The binder covers a patch of an Actinomycetes universal stress protein where β-strands run between helices, presenting a mix of charged and nonpolar side chains. It is a 124-residue nanobody, and each variant is ranked against the parent sequence, meaning the best design up to that point. None of these binders has been made or assayed; structures and binding effects alike are computed.

Target: MSNIIITGVDNSETAYQAAMKAGHLAVALGCELHVLSAFSIRTSETVRSLHNQGDVEHRSREFERLVDRYARAADLTASAVAGGLRDKFPGLKVISKAIEGNPGSALVREAKVLSAELIVVGNKRLQGAGRILGSVARTVATEADCDLYIVHTHPR

Starting nanobody: QVQLQESGGGLVQAGGSLRLSCTTSGFTISSYDMSWFRQAPGEEREFVGEIYSDGGFTRYADSVKGRFTISRDNAKNTFYLQMNSLKTEDTAVYYCARGRYSTANRSPSFYDPWGQGTQVTVSS

The two are predicted to dock like this:
Amino acid sequence: MSNIIITGVDNSETAYQAAMKAGHLAVALGCELHVLSAFSIRTSETVRSLHNQGDVEHRSREFERLVDRYARAADLTASAVAGGLRDKFPGLKVISKAIEGNPGSALVREAKVLSAELIVVGNKRLQGAGRILGSVARTVATEADCDLYIVHTHPR
Amino acid sequence: QVQLQESGGGLVQAGGSLRLSCTTSGFTISSYDMSWFRQAPGEEREFVGEIYSDGGFTRYADSVKGRFTISRDNAKNTFYLQMNSLKTEDTAVYYCARGRYSTANRSPSFYDPWGQGTQVTVSS
Repeated sequence: MSNIIITGVDNSETAYQAAMKAGHLAVALGCELHVLSAFSIRTSETVRSLHNQGDVEHRSREFERLVDRYARAADLTASAVAGGLRDKFPGLKVISKAIEGNPGSALVREAKVLSAELIVVGNKRLQGAGRILGSVARTVATEADCDLYIVHTHPR
Repeated sequence: QVQLQESGGGLVQAGGSLRLSCTTSGFTISSYDMSWFRQAPGEEREFVGEIYSDGGFTRYADSVKGRFTISRDNAKNTFYLQMNSLKTEDTAVYYCARGRYSTANRSPSFYDPWGQGTQVTVSS
């Protein structure tokens, strides 16, 4: 039996509310919680920066600096959410990590590595029109081998 | 001064066991993810396994799962790789490394510093 729940977080209110729900679930199910923040080195900004580099050595150093910056930011994001979870749920075992890749695929990959029982994600609406299942939730739903819990986080 | 030193390598027959140690100084190992990597001749360093700073969670490369076990002794600033059921393809120089960030990635670029390495040779 798996005793691990994972949740993906960024700086959004939606992700924070989803992480708090994941905390409640982890306590109720007797699971430890892994808080994961994805960073991608293939963003539009990253690609554009590499195309503008002058020589191979300079491009390599600039690429390493960008990866370092994104990894550090993701680490800080995951650590901050994990801190809030520990404060709210004393006794809950919380682990935070940055992971490389697109958020949905990175969560699926890490869930397989950890043999996670459950992936918890928020339903992120970008334009506010109707209820649209976000890309992270769609990717996890189609690719994950474990259960998915989708947290609706907009006001009612 | 931050230092990592591997020991325990050697020659062993296939099916045998070895225990590697990584003795560290200049930092508290429980504050960092600590990893083992290996490098066979002519190949790139490959991830073997890691112990997380948080809660001592361990994870392993698929090629070694079930055969290798990582542990640590925080009081001695030392962590270990127990290698069982060794195969000739496990022959490599083994390195311990400290994680630069709290990341689940397996790339060597996320680790600094590294030990000097210890040779493990598995004969048929």

Numbering runs sequentially along each chain, not by an antibody scheme, and every substitution is in the binder.

## Design 1: Y101→S

All told, the Y101→S variant is predicted to bind the target more weakly. This CDR3 position trades an aromatic ring for a small hydroxyl side chain. Neither design has a reliable placement on the target, so no particular contact can be blamed.

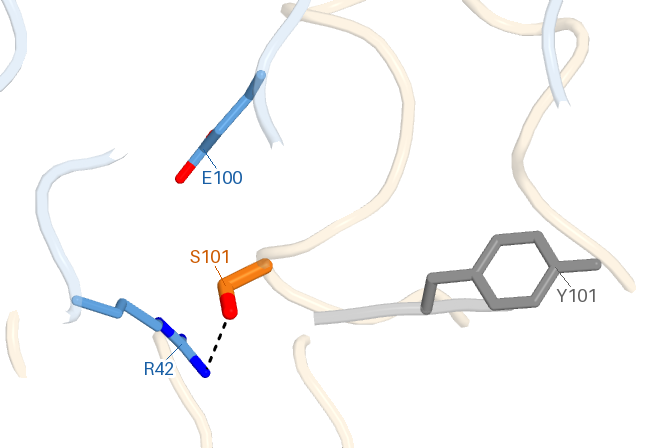
Y101→S near target R42 and E100, with the parent overlaid on the variant's pose (old side chain gray, new one orange, target residues blue). Each close-up shows one of several predicted models, with close polar atoms joined by dashes; the text follows the consensus of the predictions, so the two can differ.

## Design 2: Y101→Q

With the parent sequence as the baseline, Y101→Q lowers predicted affinity. Glutamine offers more reach than serine and can still hydrogen bond. The missing ring may be the shared problem, though both poses are again uncertain.

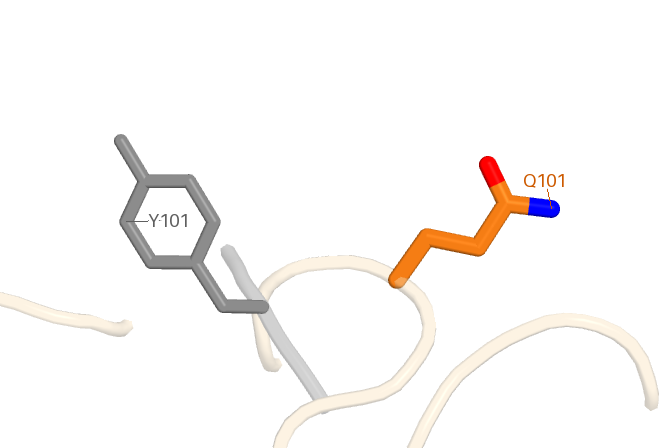
Y101→Q, with the parent overlaid on the variant's pose and no target residue near enough to draw.

## Design 3: R100→H

Computed for R100→H: weaker binding. Histidine is shorter than this CDR3 arginine and mostly uncharged, so reach or charge may matter, but there is no dependable pose to check that against.

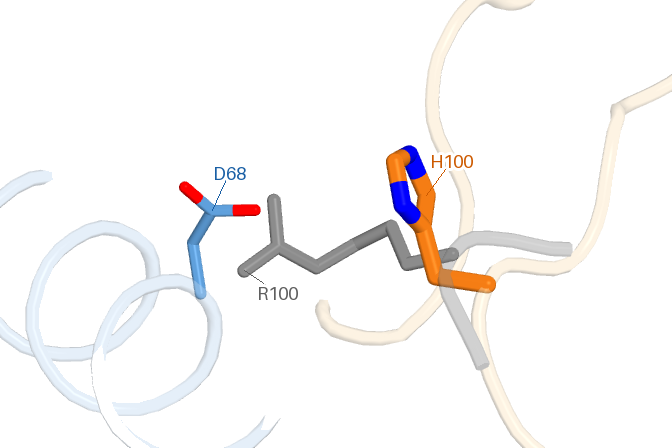
R100→H near target D68, with the parent overlaid on the variant's pose.

## Design 4: T103→I

The T103→I form is expected to grip the target more tightly. The binder now settles into a defined pose, with I103 in CDR3 resting against target strand residue A98. Isoleucine keeps threonine's β-branch but is entirely nonpolar, which plausibly suits that surface. This becomes the parent sequence.

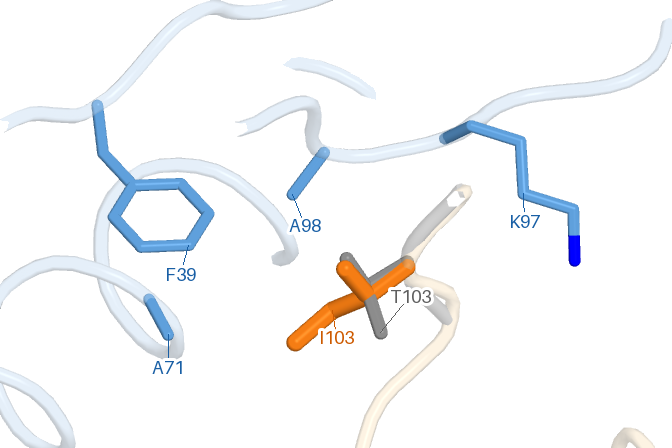
T103→I among target F39, A71, K97 and A98.

## Design 5: F110→L

In the model, F110→L seems to bind less strongly than the parent sequence. The CDR3 phenylalanine lies against target F39, V67 and A71, a hydrophobic patch spanning strand and helix. With leucine the pose becomes uncertain, perhaps because it cannot cover the patch as a broad ring does.

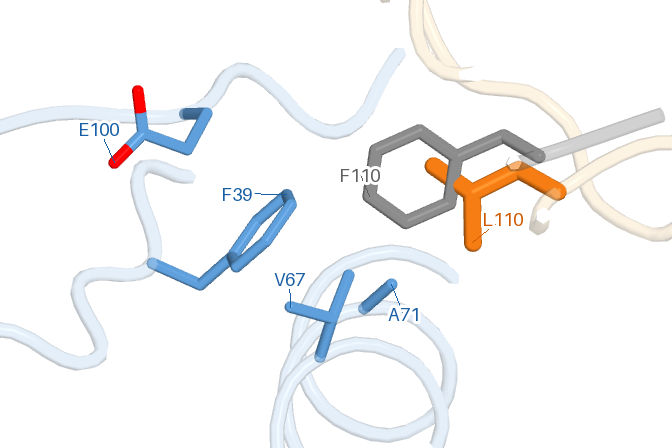
F110→L beside target F39, V67, A71 and E100.

## Design 6: A104→Q

For A104→Q, the predicted effect on binding is strongly unfavorable. A104 in CDR3 touches target K97 and makes a backbone-to-backbone hydrogen bond with A98, whereas the variant has no trustworthy pose. Backbones this close probably leave little room for a long polar side chain.

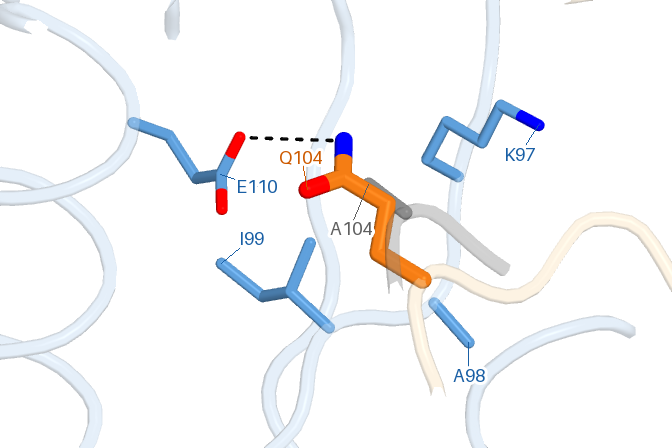
A104→Q beside target K97, A98, I99 and E110.

## Design 7: Y101→R

Overall, Y101→R is modelled as a weaker binder. In the current parent, Y101 lies along target helix residues D68, R72 and D75 and hydrogen bonds to D68. Arginine only grazes D75, and binder S102 loses its backbone hydrogen bond to that residue.

New packing appears elsewhere (binder R59, I103 and F110 on target V113, A71 and E100, respectively) without making up the difference. The helix seems to favor a flat ring over a positive charge, despite its aspartates.

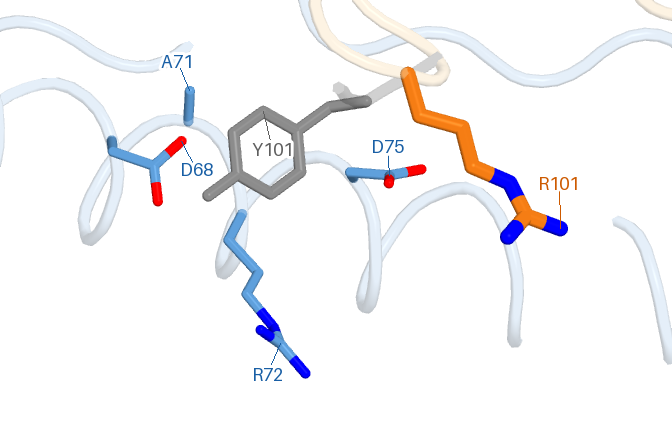
Y101→R against target D68, A71, R72 and D75.

## Design 8: Y101→K

Relative to the parent sequence, Y101→K sharply lowers computed affinity. The tyrosine's helix contacts give way to an unresolved pose. Like the other replacements here, lysine lacks an aromatic face, which supports the idea that ring packing matters.

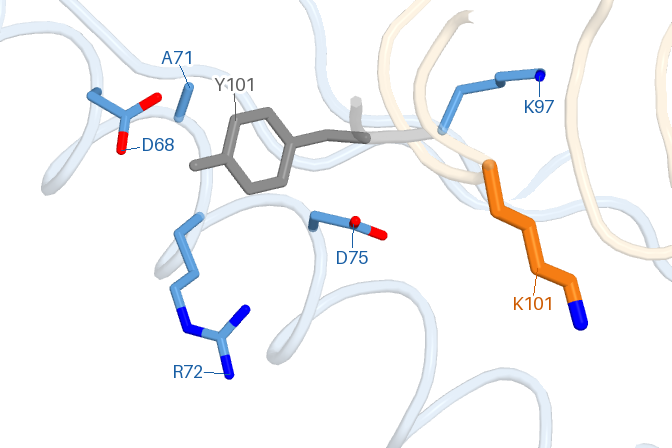
Y101→K overlaid on the parent's pose, near target D68, A71, R72, D75 and K97.

## Design 9: S109→R

The prediction for S109→R is tighter binding. Serine at this CDR3 position has no lasting contact, while arginine reaches a salt bridge with target helix residue E64. The loop's other contacts shift too: I103 gains target F39, A104 and N105 gain target I99, and N105 gives up a hydrogen bond to target E100. Either the bridge or the repacking could be responsible. R109 is carried forward.

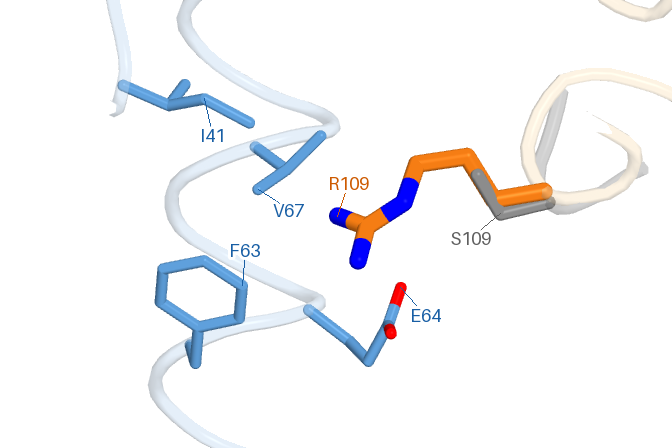
S109→R near target I41, F63, E64 and V67.

## Design 10: S102→T

The S102→T form is predicted to hold the target less tightly. S102 in CDR3 hydrogen bonds to target D75, S96, K97 and A98. Threonine keeps the A98 backbone pairing and bonds to D75, but loses the S96 bond and merely packs against K97. Binder A104 and N105 also come off target I99, suggesting that the β-branch disturbs the loop's fit.

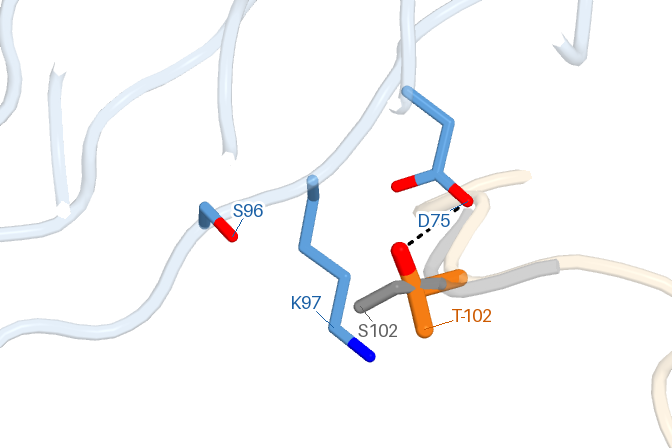
S102→T beside target D75, S96 and K97.

## Design 11: A104→G

A104→G appears, by computation, to bind less strongly than the parent sequence. The backbone bond to target A98 survives, but packing on K97 and I99 goes with the methyl group. Binder N105 also loses its contact with target I99 and its bond to the E100 backbone. Glycine's flexibility may add to the cost.

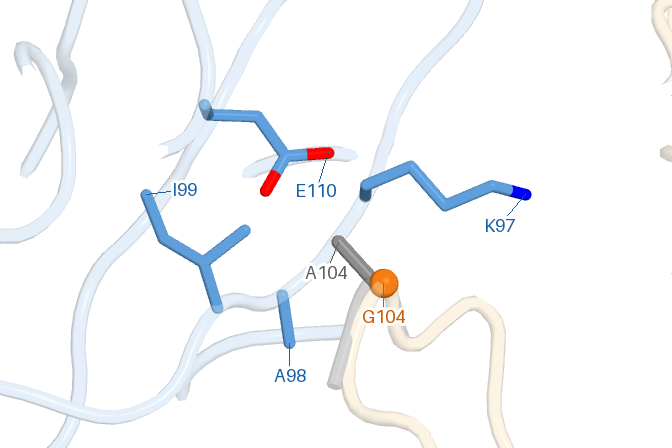
A104→G beside target K97, A98, I99 and E110.

## Design 12: R109→K

The computed verdict on R109→K is neutral. Lysine keeps the charge but forms no persistent contact, so losing the salt bridge to target E64 apparently costs little. The parent keeps R109.

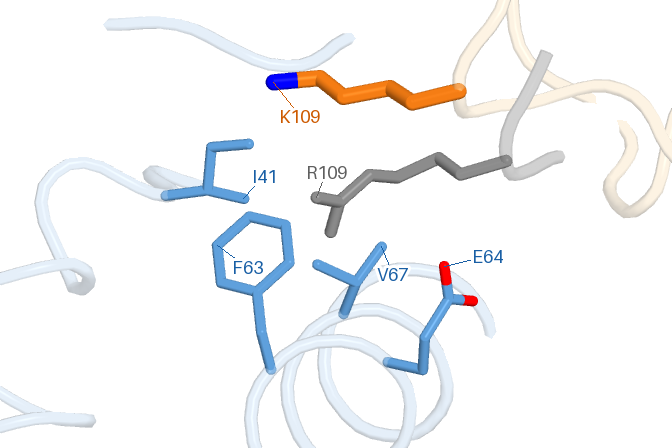
R109→K near target I41, F63, E64 and V67.

## Design 13: S102→K

On balance, S102→K is predicted to bind more strongly. Lysine preserves serine's backbone bonds to target D75 and A98, packs along D75 and K97, and hydrogen bonds to S79 and S96, though the K97 bond goes. Binder D54 also gains a bond to the target S96 backbone.

Unlike threonine, lysine is slim near the backbone, which may let it reach between helix and strand without upsetting the loop. K102 joins the parent sequence.

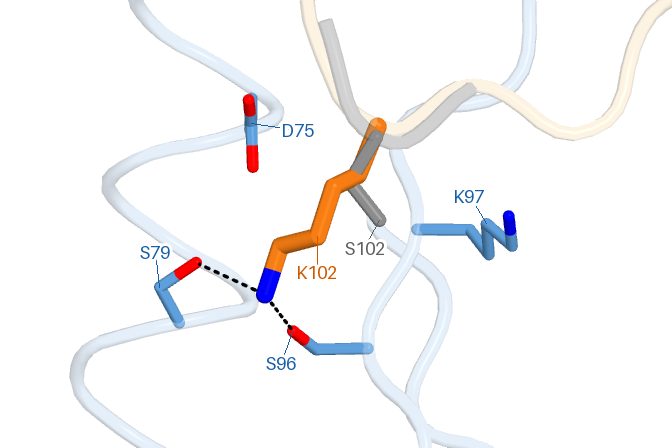
S102→K among target D75, S79, S96 and K97.

## Design 14: R59→W

Against the parent sequence, R59→W raises predicted affinity. The CDR2 arginine contacts target helix residue V113, while tryptophan covers both V113 and L114, a nonpolar pair that probably prefers an uncharged partner. Elsewhere, binder E50 gains a salt bridge to target K97, binder F57 moves from target I4 and L114 to K93, and binder F110 leaves target F39. W59 is kept.

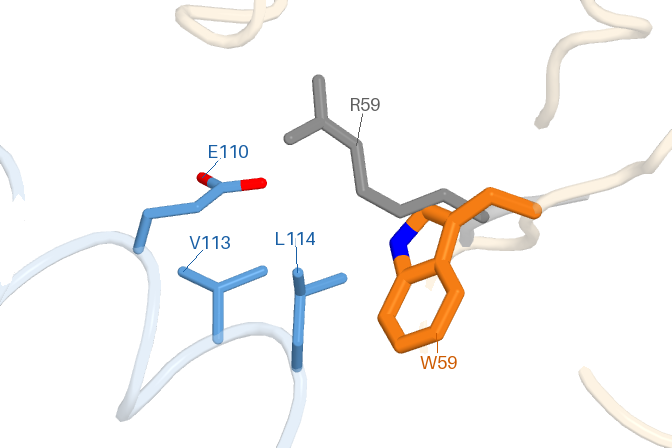
R59→W beside target E110, V113 and L114.

## Design 15: R109→N

Computed for R109→N: essentially unaltered binding. Asparagine has neither the charge nor a stable contact to replace the bridge to target E64. That bridge is therefore a poor explanation for arginine's advantage over serine, and the direct contacts offer no other. R109 stays.

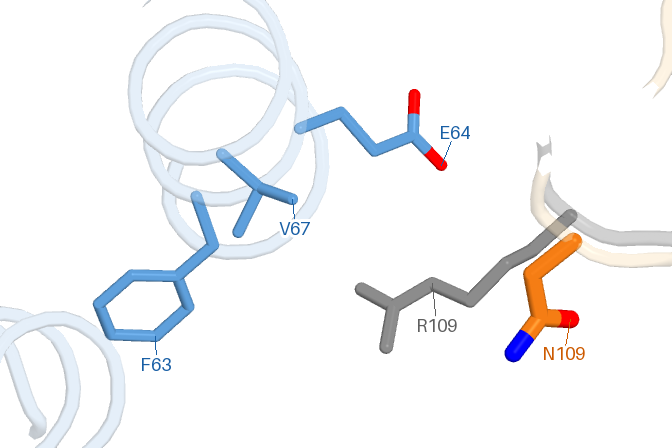
R109→N near target F63, E64 and V67.

## Design 16: A104→S

The A104→S form is expected to grip far less tightly. Serine retains the backbone bond to target A98 and adds a hydrogen bond to E110, but loses alanine's packing on K97 and I99.

Binder W59 also comes off target L114, and binder K102 stops packing on target D75. Binder F57 swaps target K93 for L114, and binder F110 gains target F39 and V67. Taken with glutamine and glycine, this suggests a snug site suited to a methyl group.

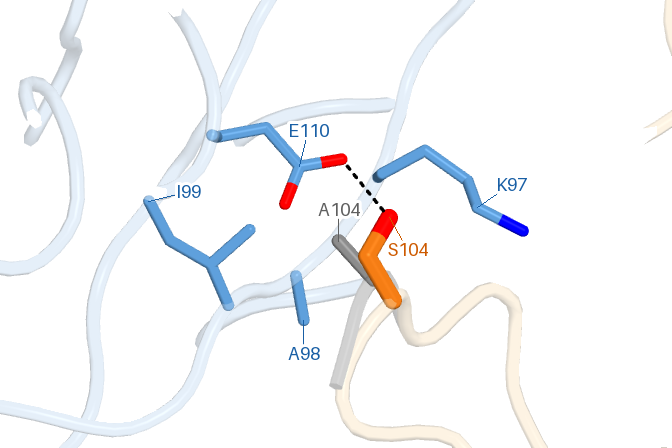
A104→S beside target K97, A98, I99 and E110.

## Design 17: W59→V

As modelled, W59→V seems to bind about as strongly as the parent sequence. Valine only brushes target V113 and L114, but binder F57 shifts from target K93 to I4 and L114, and the binder I103 backbone bonds to target K97. These changes may compensate, or removing arginine may matter more than adding a ring. W59 remains.

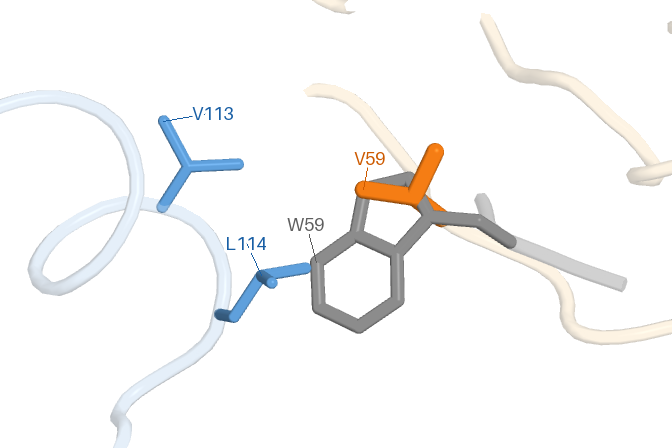
W59→V beside target V113 and L114.

## Design 18: R106→Y

For R106→Y, the predicted effect on binding is unfavorable. The CDR3 arginine forms a salt bridge with target helix residue E110, whereas tyrosine only skims K97, E110 and V113. A new bond from the binder I103 backbone to target K97 apparently cannot replace the charge pair.

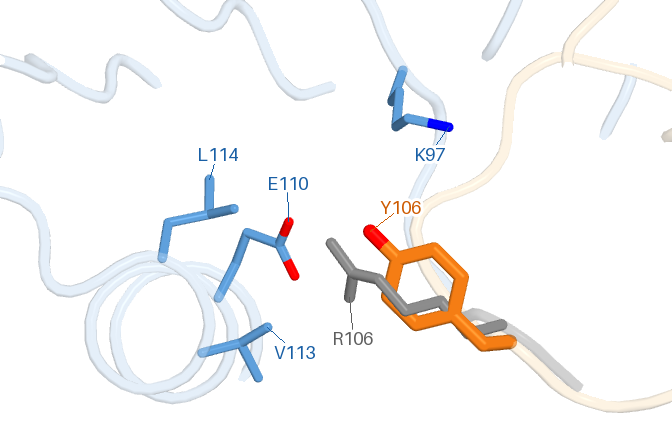
R106→Y near target K97, E110, V113 and L114.

## What this target wants

The best of the series is design 14, carrying R59→W/S102→K/T103→I/S109→R. It ranks far above the start in predicted binding and has a confidently modelled interface.

Final nanobody: QVQLQESGGGLVQAGGSLRLSCTTSGFTISSYDMSWFRQAPGEEREFVGEIYSDGGFTWYADSVKGRFTISRDNAKNTFYLQMNSLKTEDTAVYYCARGRYKIANRSPRFYDPWGQGTQVTVSS

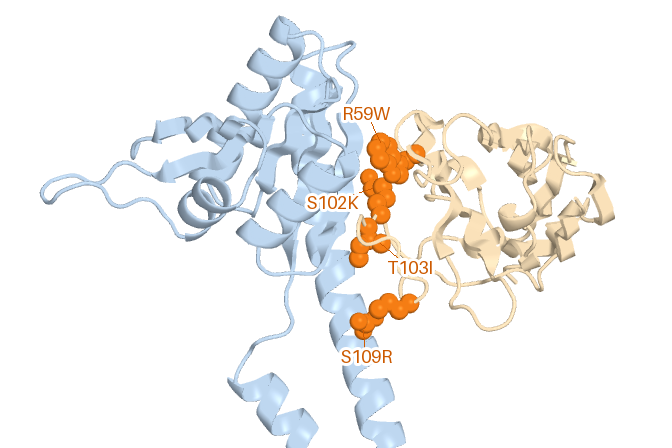
The whole final complex, with the target pale blue, the binder pale orange and side chains that differ from the start as orange spheres.

The predictions favor a CDR3 that pairs its backbone with the target strand at A98. Within that loop they prefer tyrosine at 101 against the helix, a long unbranched lysine at 102, nonpolar isoleucine at 103 and alanine at 104. Binder R100 and R106 meet target D68 and E110, and phenylalanine does better than leucine at binder position 110.

Binder position 59 accepts a large or small nonpolar residue, and 109 does about equally well with arginine, lysine or asparagine. Binder D33 and E50 pair with target K97, and binder D54 with target R86, although no substitution tests them.

The models argue against removing the ring at 101, putting threonine at 102, changing the size or polarity of 104, or giving up the arginines at 100 and 106.